Target, an AhpC/TSA family protein from Paenibacillus: MVNDAGVLKNSHMKFFKSPRNFNVEAGDYFKNFVVNESGLKMYDLIKREHLLAIFLSIDCPTCEDSLHIIDSYSLKKPDVNIAVFINADDVTTQLLNDYYKGRIFISSVGKERMKDELQVFSFPRGFMLNKYGQVLRSEVCGADFAMDMLLMPLRKLSI

Starting binder, a nanobody (VHH): QVQLVESGGGLVQAGGTLKLSCAASGSFVARFLSAWYRQAPGKQRELVASITRDGRTAYADSVKGRFTISKDNAENTLYLRMNSLKPEDTAVYYCKALKISSADNDDYWGQGTQVTVSS

Structure prediction before any mutation:
């Protein structure tokens, strides 16, 4: 019965709910999240003092190109430690795991988790992590050039 | 939605040859990865062979050297040629292709094609 000038006030309070638009940047520590049902955590995947973490989604057309590029790089550079987190169903995730046969760690992570928990909002997205889980570089990655940029910190570390 | 239909199975004696086909029921674009799986009674479905968009192949150790995966993009068809068949190859064979450019997941397995290898 009261006209809802209060709708603006209530709308303002709802408007203060944070949209999740803060990106993870170089220098930040990536969250050490649980990556699968076994309780394995992201930092447990760090080997040879790095982890290249790549985030993909089934509904992302350029993510298919990322899978092709990752396949080629995993064969050419087997010492690069790669993990792929993909928003995909169980059948797709299993097919990828069967194909890569351990050259690449692959786990399904829902889009809501990527956005809300990990602050990954765009795909394909890559992060090069050091042994402490600190981001050395991040790229939107669907091309060979972006992959080369992600790998650049490894050249500096090996010098 | 693309449906994949397997064919070419049958009964064959050990040492024999079969060629399986997988045809799309609608428009089908070459995918990053296409694969053959098999499931023997009481066992989990396992990857047999896979082929990438650019033609790279991979095989389960149990079939390497005996089976050949191939595809014909113009005919929208995936093949599995099986030579030197063993009784252990007896299974229902299924094809799958990765569809990553669409919001629609294809989490469906078709009926497959039965391969039976007798001693």
């Amino acid at each position: 019965m009261v006209n809802d000038a209060g709708v603006l006030k209530n709308s303002h309070m709802k408007f203060f709910k944070s949209p999740r638009n803060f990106n993870v940047e170089a220098g930040d520590y990536f969250k050490n999240f649980v990556v699968n049902e076994s309780g394995l955590k992201m930092y447990d995947l760090i080997k040879r003092e790095h982890l290249l973490a790549i985030f993909l989604s089934i509904d992302c057309p350029t993510c298919e190109d990322s899978l092709h590029i990752i396949d080629s790089y995993s064969l050419k550079k087997p010492d690069v430690n790669i993990a792929v987190f993909i928003n995909a169903d169980d059948v797709t995730t299993q097919l990828l795991n069967d194909y890569y046969k351990g050259r690449i760690f692959i786990s399904s992570v829902g889009k809501e988790r990527m956005k809300d928990e990990l602050q990954v909002f765009s795909f394909p997205r890559g992060f090069m992590l050091n042994k402490y889980g600190q981001v050395l570089r991040s790229e939107v990655c669907g091309a060979d050039f972006a992959m080369d940029m992600l790998l650049m910190p490894l050249r500096k570390l090996s010098i | 939605q693309v449906q994949l239909v397997e064919s070419g199975g049958g009964l064959v004696q050990a040492g024999g040859t079969l060629k399986l086909s997988c045809a799309a029921s609608g428009s089908f674009v070459a995918r990053f990865l296409s694969a053959w799986y098999r499931q023997a009674p009481g066992k989990q479905r396992e990857l047999v062979a896979s082929i990438t968009r650019d033609g790279r192949t991979a095989y389960a150790d149990s079939v390497k050297g005996r089976f050949t995966i191939s595809k014909d993009n113009a005919e929208n068809t995936l093949y599995l040629r099986m030579n030197s068949l063993k009784p252990e190859d007896t299974a229902v064979y299924y094809c799958k292709a990765l569809k990553i450019s669409s919001a629609d997941n294809d989490d469906y397995w078709g009926q497959g094609t039965q391969v039976t290898v007798s001693s």

The site spanned a target loop around Ile58 and Asp59, a helix carrying Glu64, Leu67, His68 and Asp71, and another helix running from Val91 to Tyr100. It combined exposed hydrophobic side chains with several acidic ones. The nanobody engaged it through all three CDRs and framework residues Tyr37 and Leu47. Numbering is sequential along each chain rather than by an antibody scheme.

Nothing here was measured: both the structures and the effects on binding were computed.

## Step 1: p.Ile100Phe and p.Asp107His

With p.Ile100Phe and p.Asp107His, both in CDR3, predicted association with the target improved greatly over the start. The binder's Ile100 had rested against target Ile58, Glu64 and Leu67; phenylalanine kept those and also reached Cys60, Cys63 and Ile86, apparently filling a pocket more completely. The binder's Asp107 had sat beside the like charge of target Asp89, whereas histidine hydrogen-bonded to it. Either change could have helped, and both were carried forward in the running best.

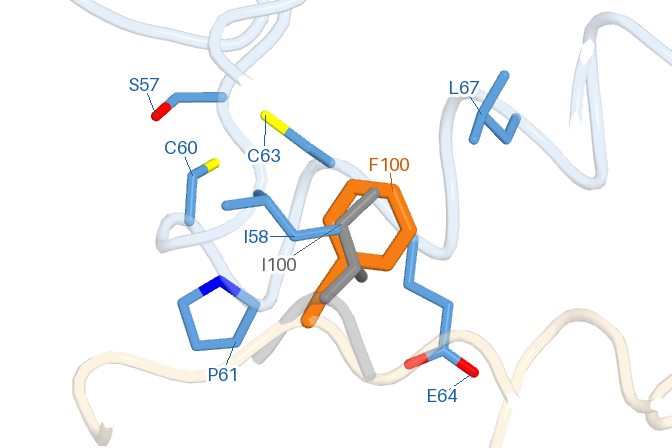
The p.Ile100Phe substitution, with the old side chain in gray, the new one in orange and target residues including Ile58, Cys63, Glu64 and Leu67 in blue. Only one of the repeated predictions is pictured each time, with dashes for its possible hydrogen bonds; the text counts only contacts that most of the models share.

## Step 2: p.Arg31Leu and p.Arg56Lys

For predicted binding, p.Arg31Leu with p.Arg56Lys was harmful, and neither was kept. CDR1 position 31 only grazed target Glu64 with either side chain. In CDR2, Lys56 reproduced the arginine's salt bridge to target Asp71 and hydrogen bond to Tyr99. The contacts therefore left the decline unexplained.

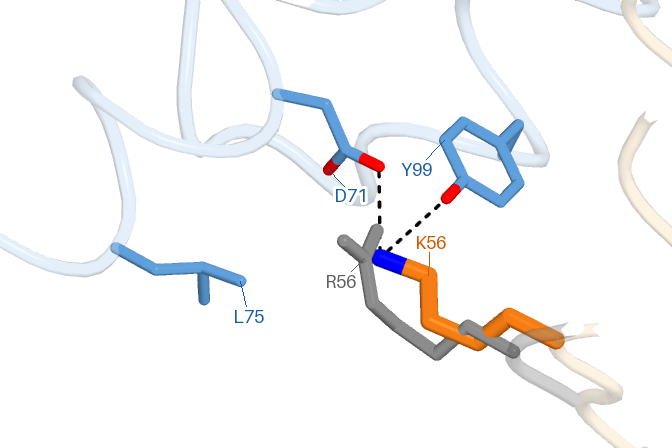
The p.Arg56Lys substitution beside target Asp71, Leu75 and Tyr99.

## Step 3: p.Thr52Phe and p.Ser102Asn

The binder bearing p.Thr52Phe and p.Ser102Asn was predicted to stick far worse than the running best and was dropped. In CDR2, Phe52 kept the threonine's contact with target Tyr99 and added Tyr100, but binder Tyr37 lost its packing against target Asp98. CDR3 position 102 still only brushed target Asp59. The ring may have been too bulky for its space, though it was not tested alone.

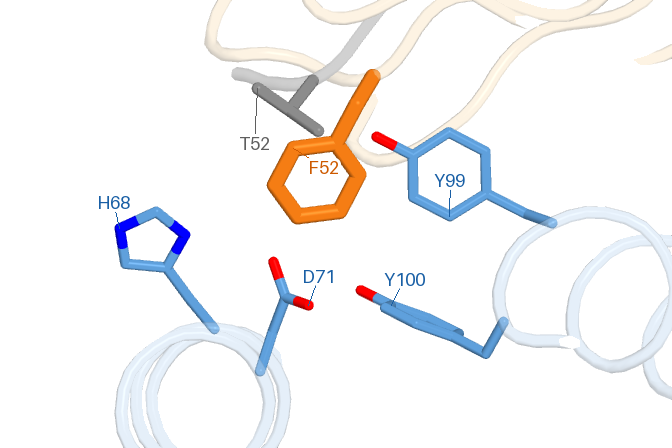
The p.Thr52Phe substitution among target His68, Asp71, Tyr99 and Tyr100.

## Step 4: p.Phe32Tyr and p.Leu98Tyr

With p.Phe32Tyr and p.Leu98Tyr, modelled association deteriorated sharply, and the running best stood. Phe32 in CDR1 had lain against target Glu64, Leu67, His68 and Leu96, and Leu98 in CDR3 against target Ile58, Thr92 and Leu96. The variant could not be placed reliably, so its contacts were unknown. Extra bulk and hydroxyls needing partners plausibly suited this largely nonpolar surface poorly.

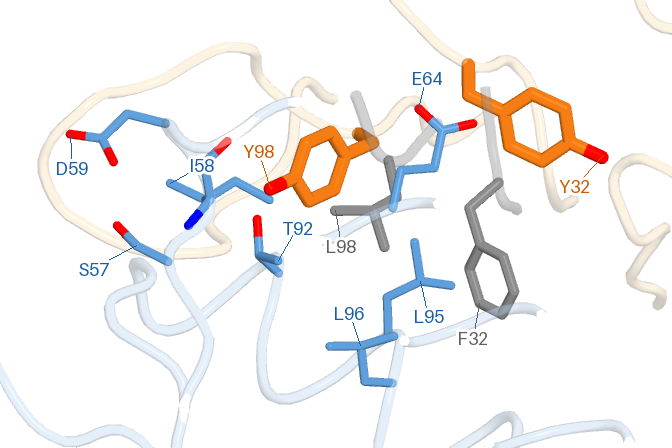
The p.Leu98Tyr and p.Phe32Tyr substitutions laid onto the earlier pose, near target Ile58, Glu64, Thr92 and Leu96.

## Step 5: p.Ala35Asn and p.Lys99Met

For computed binding, p.Ala35Asn with p.Lys99Met was very harmful, and both were discarded. Ala35 in CDR1 had made only glancing contact with target Leu95, as had Lys99 in CDR3 with target Ile58. No dependable binding mode emerged for the variant. Such marginal contacts did not explain the loss; these residues may instead have supported the nanobody's own loop structure.

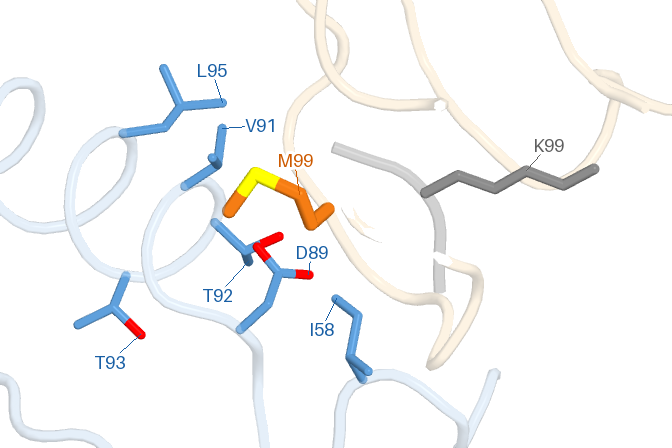
The p.Lys99Met substitution laid onto the earlier pose, with target Ile58, Asp89, Thr92 and Leu95.

## Step 6: p.Phe32Arg and p.Phe100Ala

The binder bearing p.Phe32Arg and p.Phe100Ala was expected to bind far more weakly than the running best and was set aside. Both binder phenylalanines had pressed on target Glu64 and Leu67, with Phe100 extending to Ile86. Without them, the nanobody's placement became uncertain. Putting a charge on a hydrophobic patch while emptying the neighbouring pocket probably dismantled the core of the interface.

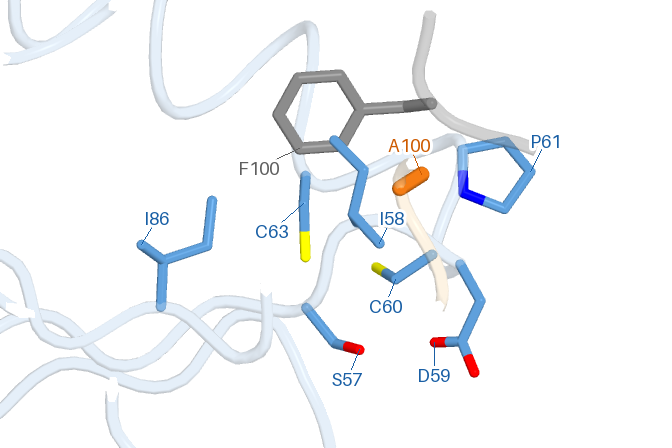
The p.Phe100Ala substitution laid onto the earlier pose, near target Ile58, Cys60, Cys63 and Ile86.

## Step 7: p.Arg53Lys and p.His107Gly

With p.Arg53Lys and p.His107Gly, predicted association seemed to hold, and the running best was unchanged. In CDR2, Lys53 kept the salt bridge to target Glu64 but not that to Asp65. Binder Gly107 gave up the hydrogen bond to target Asp89, merely skimming it and Val91. That bond thus looked dispensable, suggesting that step 1 owed more to the phenylalanine or to relief of charge repulsion.

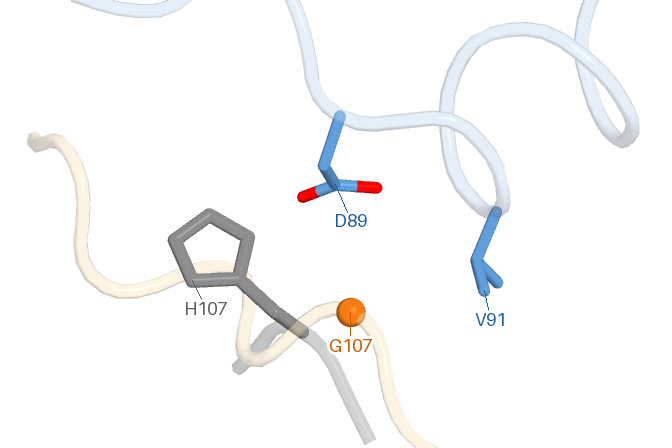
The p.His107Gly substitution next to target Asp89 and Val91.

## Step 8: p.Leu33Met and p.Phe100Met

For modelled binding, p.Leu33Met with p.Phe100Met was strongly detrimental, and neither was retained. In CDR1, Met33 covered target Leu95 and Tyr99 as leucine had, but binder Met100 no longer reached target Cys60 or Ile86. Elsewhere, binder Ala58 met target Tyr99, while binder Tyr37 stopped packing against target Asp98. The likeliest reading was that a flexible chain filled the pocket less well than a rigid ring.

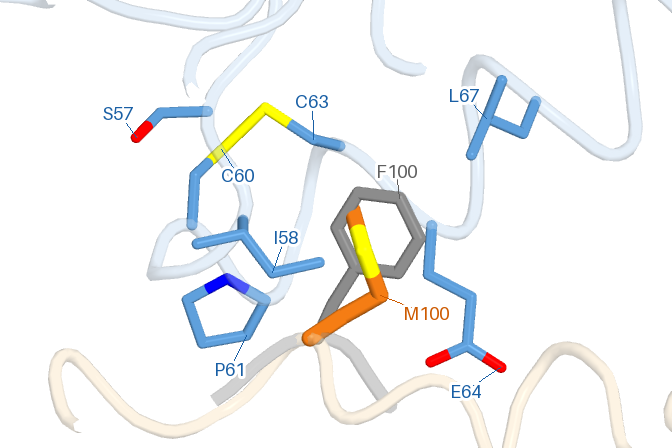
The p.Phe100Met substitution among target Ile58, Cys60, Cys63, Glu64 and Leu67.

## Step 9: p.Ser50Glu and p.Arg53Gln

The binder bearing p.Ser50Glu and p.Arg53Gln was predicted to stick far worse than the running best and went no further. In CDR2, Ser50 had lightly touched target Tyr99, and Arg53 had formed salt bridges with target Glu64 and Asp65. The variant had no trustworthy orientation on the target. Both substitutions shifted CDR2 toward negative charge, which presumably disfavored this acidic site.

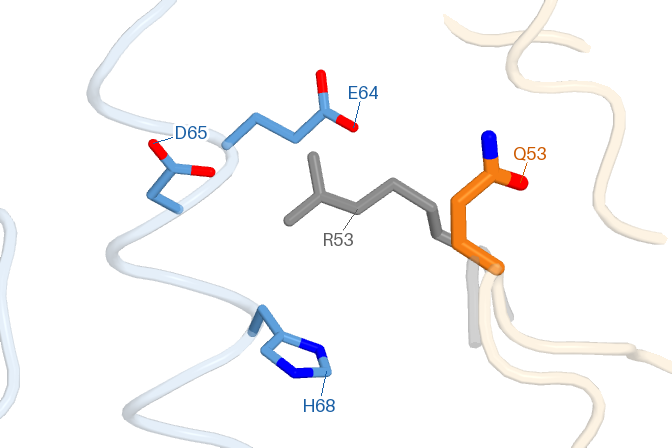
The p.Arg53Gln substitution laid onto the earlier pose, facing target Glu64, Asp65 and His68.

## Step 10: p.Asp54Leu and p.Asp106His

With p.Asp54Leu and p.Asp106His, computed association improved, and this variant became the running best. In CDR2, Leu54 leaned on target His68 as the aspartate had. In CDR3, Asp106 had lacked a stable partner, whereas histidine lay against target Ile58 and hydrogen-bonded to Asp59.

Binder Leu47 gained packing with target Leu95, and binder Arg56 with target Leu75 and Tyr99, while framework Tyr37 let go of target Leu95 and Asp98. The new contacts and the removal of negative charge could both have contributed.

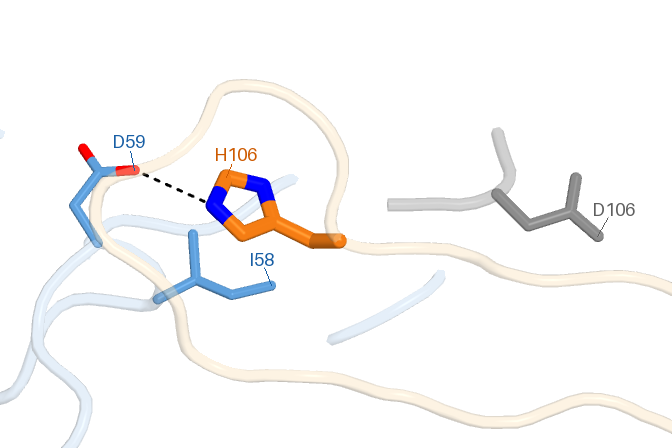
The p.Asp106His substitution beside target Ile58 and Asp59, with the old binder laid onto the new pose.

## Step 11: p.Leu54Val and p.Ala58Gly

For predicted binding, p.Leu54Val with p.Ala58Gly was inconsequential, and neither was adopted. Binder Val54 still met target His68. Binder Gly58 lost the alanine's packing with target Tyr99, nearby Arg56 lost its own, and binder Tyr59 gave up its backbone hydrogen bond to target Lys101. This edge of CDR2 apparently contributed little.

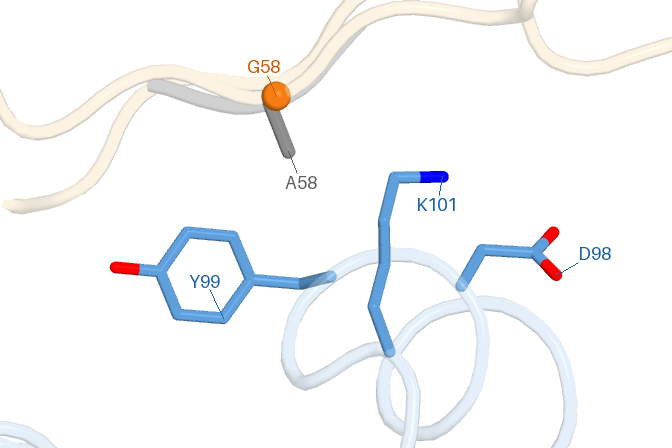
The p.Ala58Gly substitution near target Asp98, Tyr99 and Lys101.

## Step 12: p.Leu54Val and p.Ser101Trp

The binder bearing p.Leu54Val and p.Ser101Trp was modelled as binding far worse than the running best and was rejected. Binder Val54 again touched target His68. In CDR3, Trp101 kept the main-chain hydrogen bond with target Ile58 and added contact with Pro61.

Binder Tyr37 and Leu98 recovered earlier contacts, but binder Leu47, Arg56 and Phe100 slipped off target Leu95, Tyr99 and Ser57, respectively. Since valine had been tolerated in step 11, the bulky tryptophan was the likelier cause, perhaps by shifting how the nanobody sat.

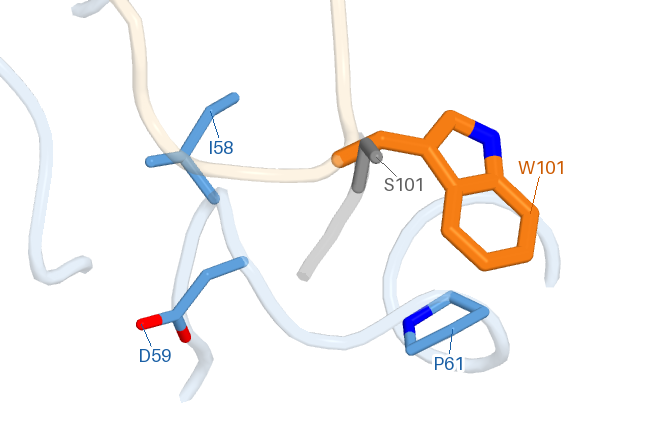
The p.Ser101Trp substitution alongside target Ile58, Asp59 and Pro61.

## Step 13: p.Leu54Asp and p.Phe100Met

With p.Leu54Asp and p.Phe100Met, predicted association deteriorated greatly, so the running best stayed. Binder Asp54 added a hydrogen bond to target His68 but restored a negative charge. Binder Met100 reached target Ile86 this time, yet lost contact with Ser57 and the backbone hydrogen bond to Glu64. Binder Leu47, Arg56 and Lys96 also lost packing, while Tyr37 regained some. As in step 8, methionine seemed a poor stand-in for the ring, though the aspartate may have shared the cost.

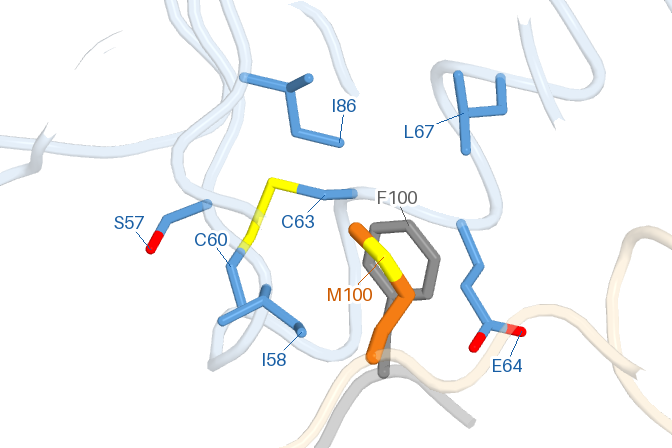
The p.Phe100Met substitution surrounded by target Ser57, Ile58, Glu64, Leu67 and Ile86.

## Step 14: p.Leu33Phe and p.Tyr59Asn

For computed binding, p.Leu33Phe with p.Tyr59Asn made little difference, and neither was carried forward. Binder Phe33 kept target Leu95 and exchanged Tyr99 for Leu96, while its neighbour Phe32 withdrew from target Leu67, His68 and Leu96. One ring may have partly replaced the other, helped by a new hydrogen bond from binder Arg53 to target His68. Binder Asn59 preserved the bond to target Lys101, as suited a backbone interaction.

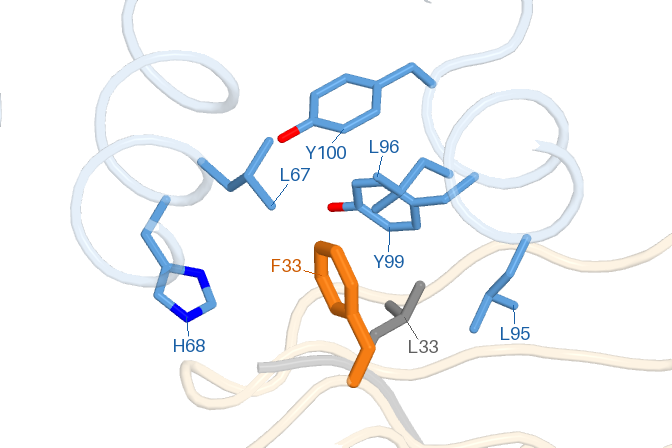
The p.Leu33Phe substitution amid target Leu67, His68, Leu95, Leu96 and Tyr99.

## Step 15: p.Leu33Ile and p.Ser102Pro

The binder bearing p.Leu33Ile and p.Ser102Pro was predicted to stick about as well as the running best, which it did not replace. Binder Ile33, similar to leucine in size and character, still covered target Leu95 and Tyr99. Binder Pro102, lacking an amide hydrogen, lost the main-chain bond to target Asp59 but settled against Pro61, apparently an even trade.

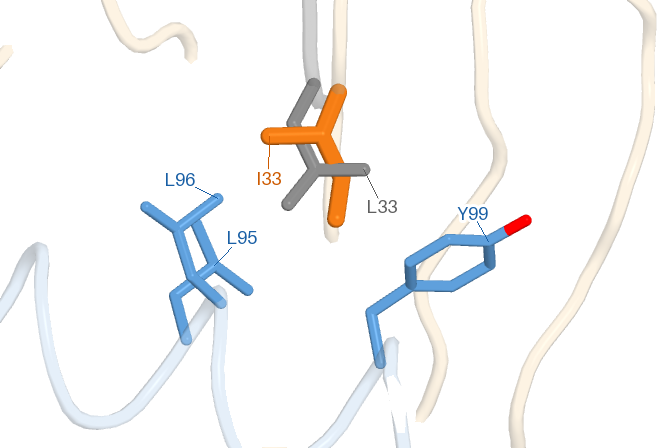
The p.Leu33Ile substitution against target Leu95, Leu96 and Tyr99.

## Step 16: p.Phe32Ala and p.Leu33Ile

With p.Phe32Ala and p.Leu33Ile, modelled association fell steeply, and the pair was dropped. Binder Ala32 retained only target Glu64, losing Leu67, His68 and Leu96, and a salt bridge from binder Arg53 to target Glu64 did not compensate. Binder Ile33 kept the leucine's contacts and had just been tolerated, so the missing ring was the probable cause.

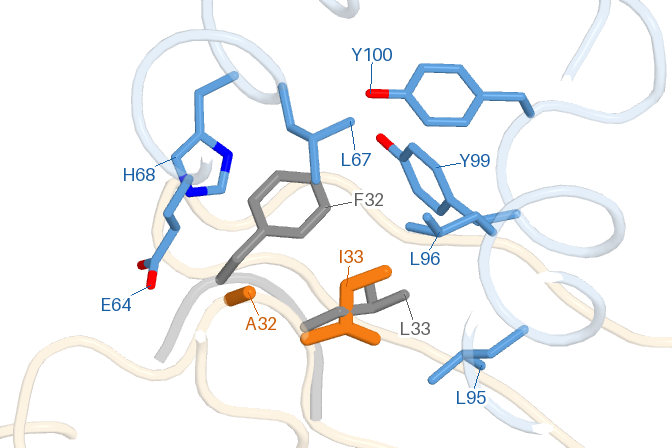
The p.Phe32Ala and p.Leu33Ile substitutions with target Glu64, Leu67, His68, Leu95, Leu96 and Tyr99.

## Step 17: p.Leu33Ile and p.Ala35Tyr

For predicted binding, p.Leu33Ile with p.Ala35Tyr was very harmful, and neither was kept. Binder Leu33 had covered target Leu95 and Tyr99, with binder Ala35 just reaching Leu95; the variant could not be positioned with confidence. Given step 15, suspicion fell on the tyrosine. Like asparagine in step 5, it may have outgrown a space suited to a methyl group.

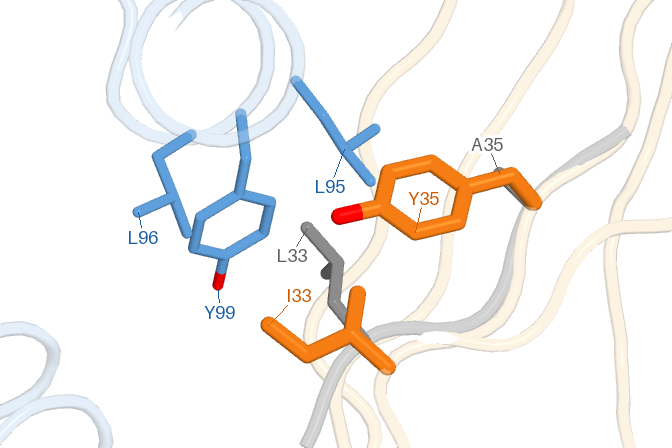
The p.Leu33Ile and p.Ala35Tyr substitutions laid onto the earlier pose, by target Leu95, Leu96 and Tyr99.

## The design and its target

The overall best design came from step 10 and carried p.Asp54Leu, p.Ile100Phe, p.Asp106His and p.Asp107His. It was predicted to bind far better than the start, with a confidently modelled interface.

Final sequence: QVQLVESGGGLVQAGGTLKLSCAASGSFVARFLSAWYRQAPGKQRELVASITRLGRTAYADSVKGRFTISKDNAENTLYLRMNSLKPEDTAVYYCKALKFSSADNHHYWGQGTQVTVSS

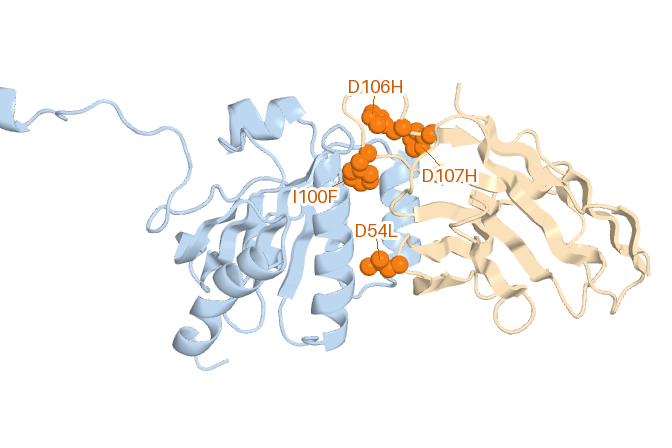
The whole final complex, with the target in pale blue, the binder in pale orange and the side chains that differ from the start as orange spheres.

The predictions favored a binder built around two aromatic anchors: Phe100 in the pocket lined by target Ile58, Cys63, Leu67 and Ile86, and Phe32 across target Leu67, His68 and Leu96. Beside them, binder Leu98 covered target Thr92 and Leu95, and binder position 33 accepted leucine, isoleucine or phenylalanine.

Around that core, they favored neutral or positive side chains facing the acidic target. In the binder, that meant a nonpolar residue at 54, a basic one at 53, Arg56 toward target Asp71, His106 toward target Asp59, and no acid at 107 opposite target Asp89. The CDR3 backbone at 101 and 102 paired with the target loop, although proline was tolerated at 102.

They disfavored added negative charge in CDR2, loss of either aromatic anchor, tyrosines at binder positions 32 and 98 together, and larger side chains at 35, 52 and 101. Because substitutions always came in pairs, each of these single-position preferences remained an inference.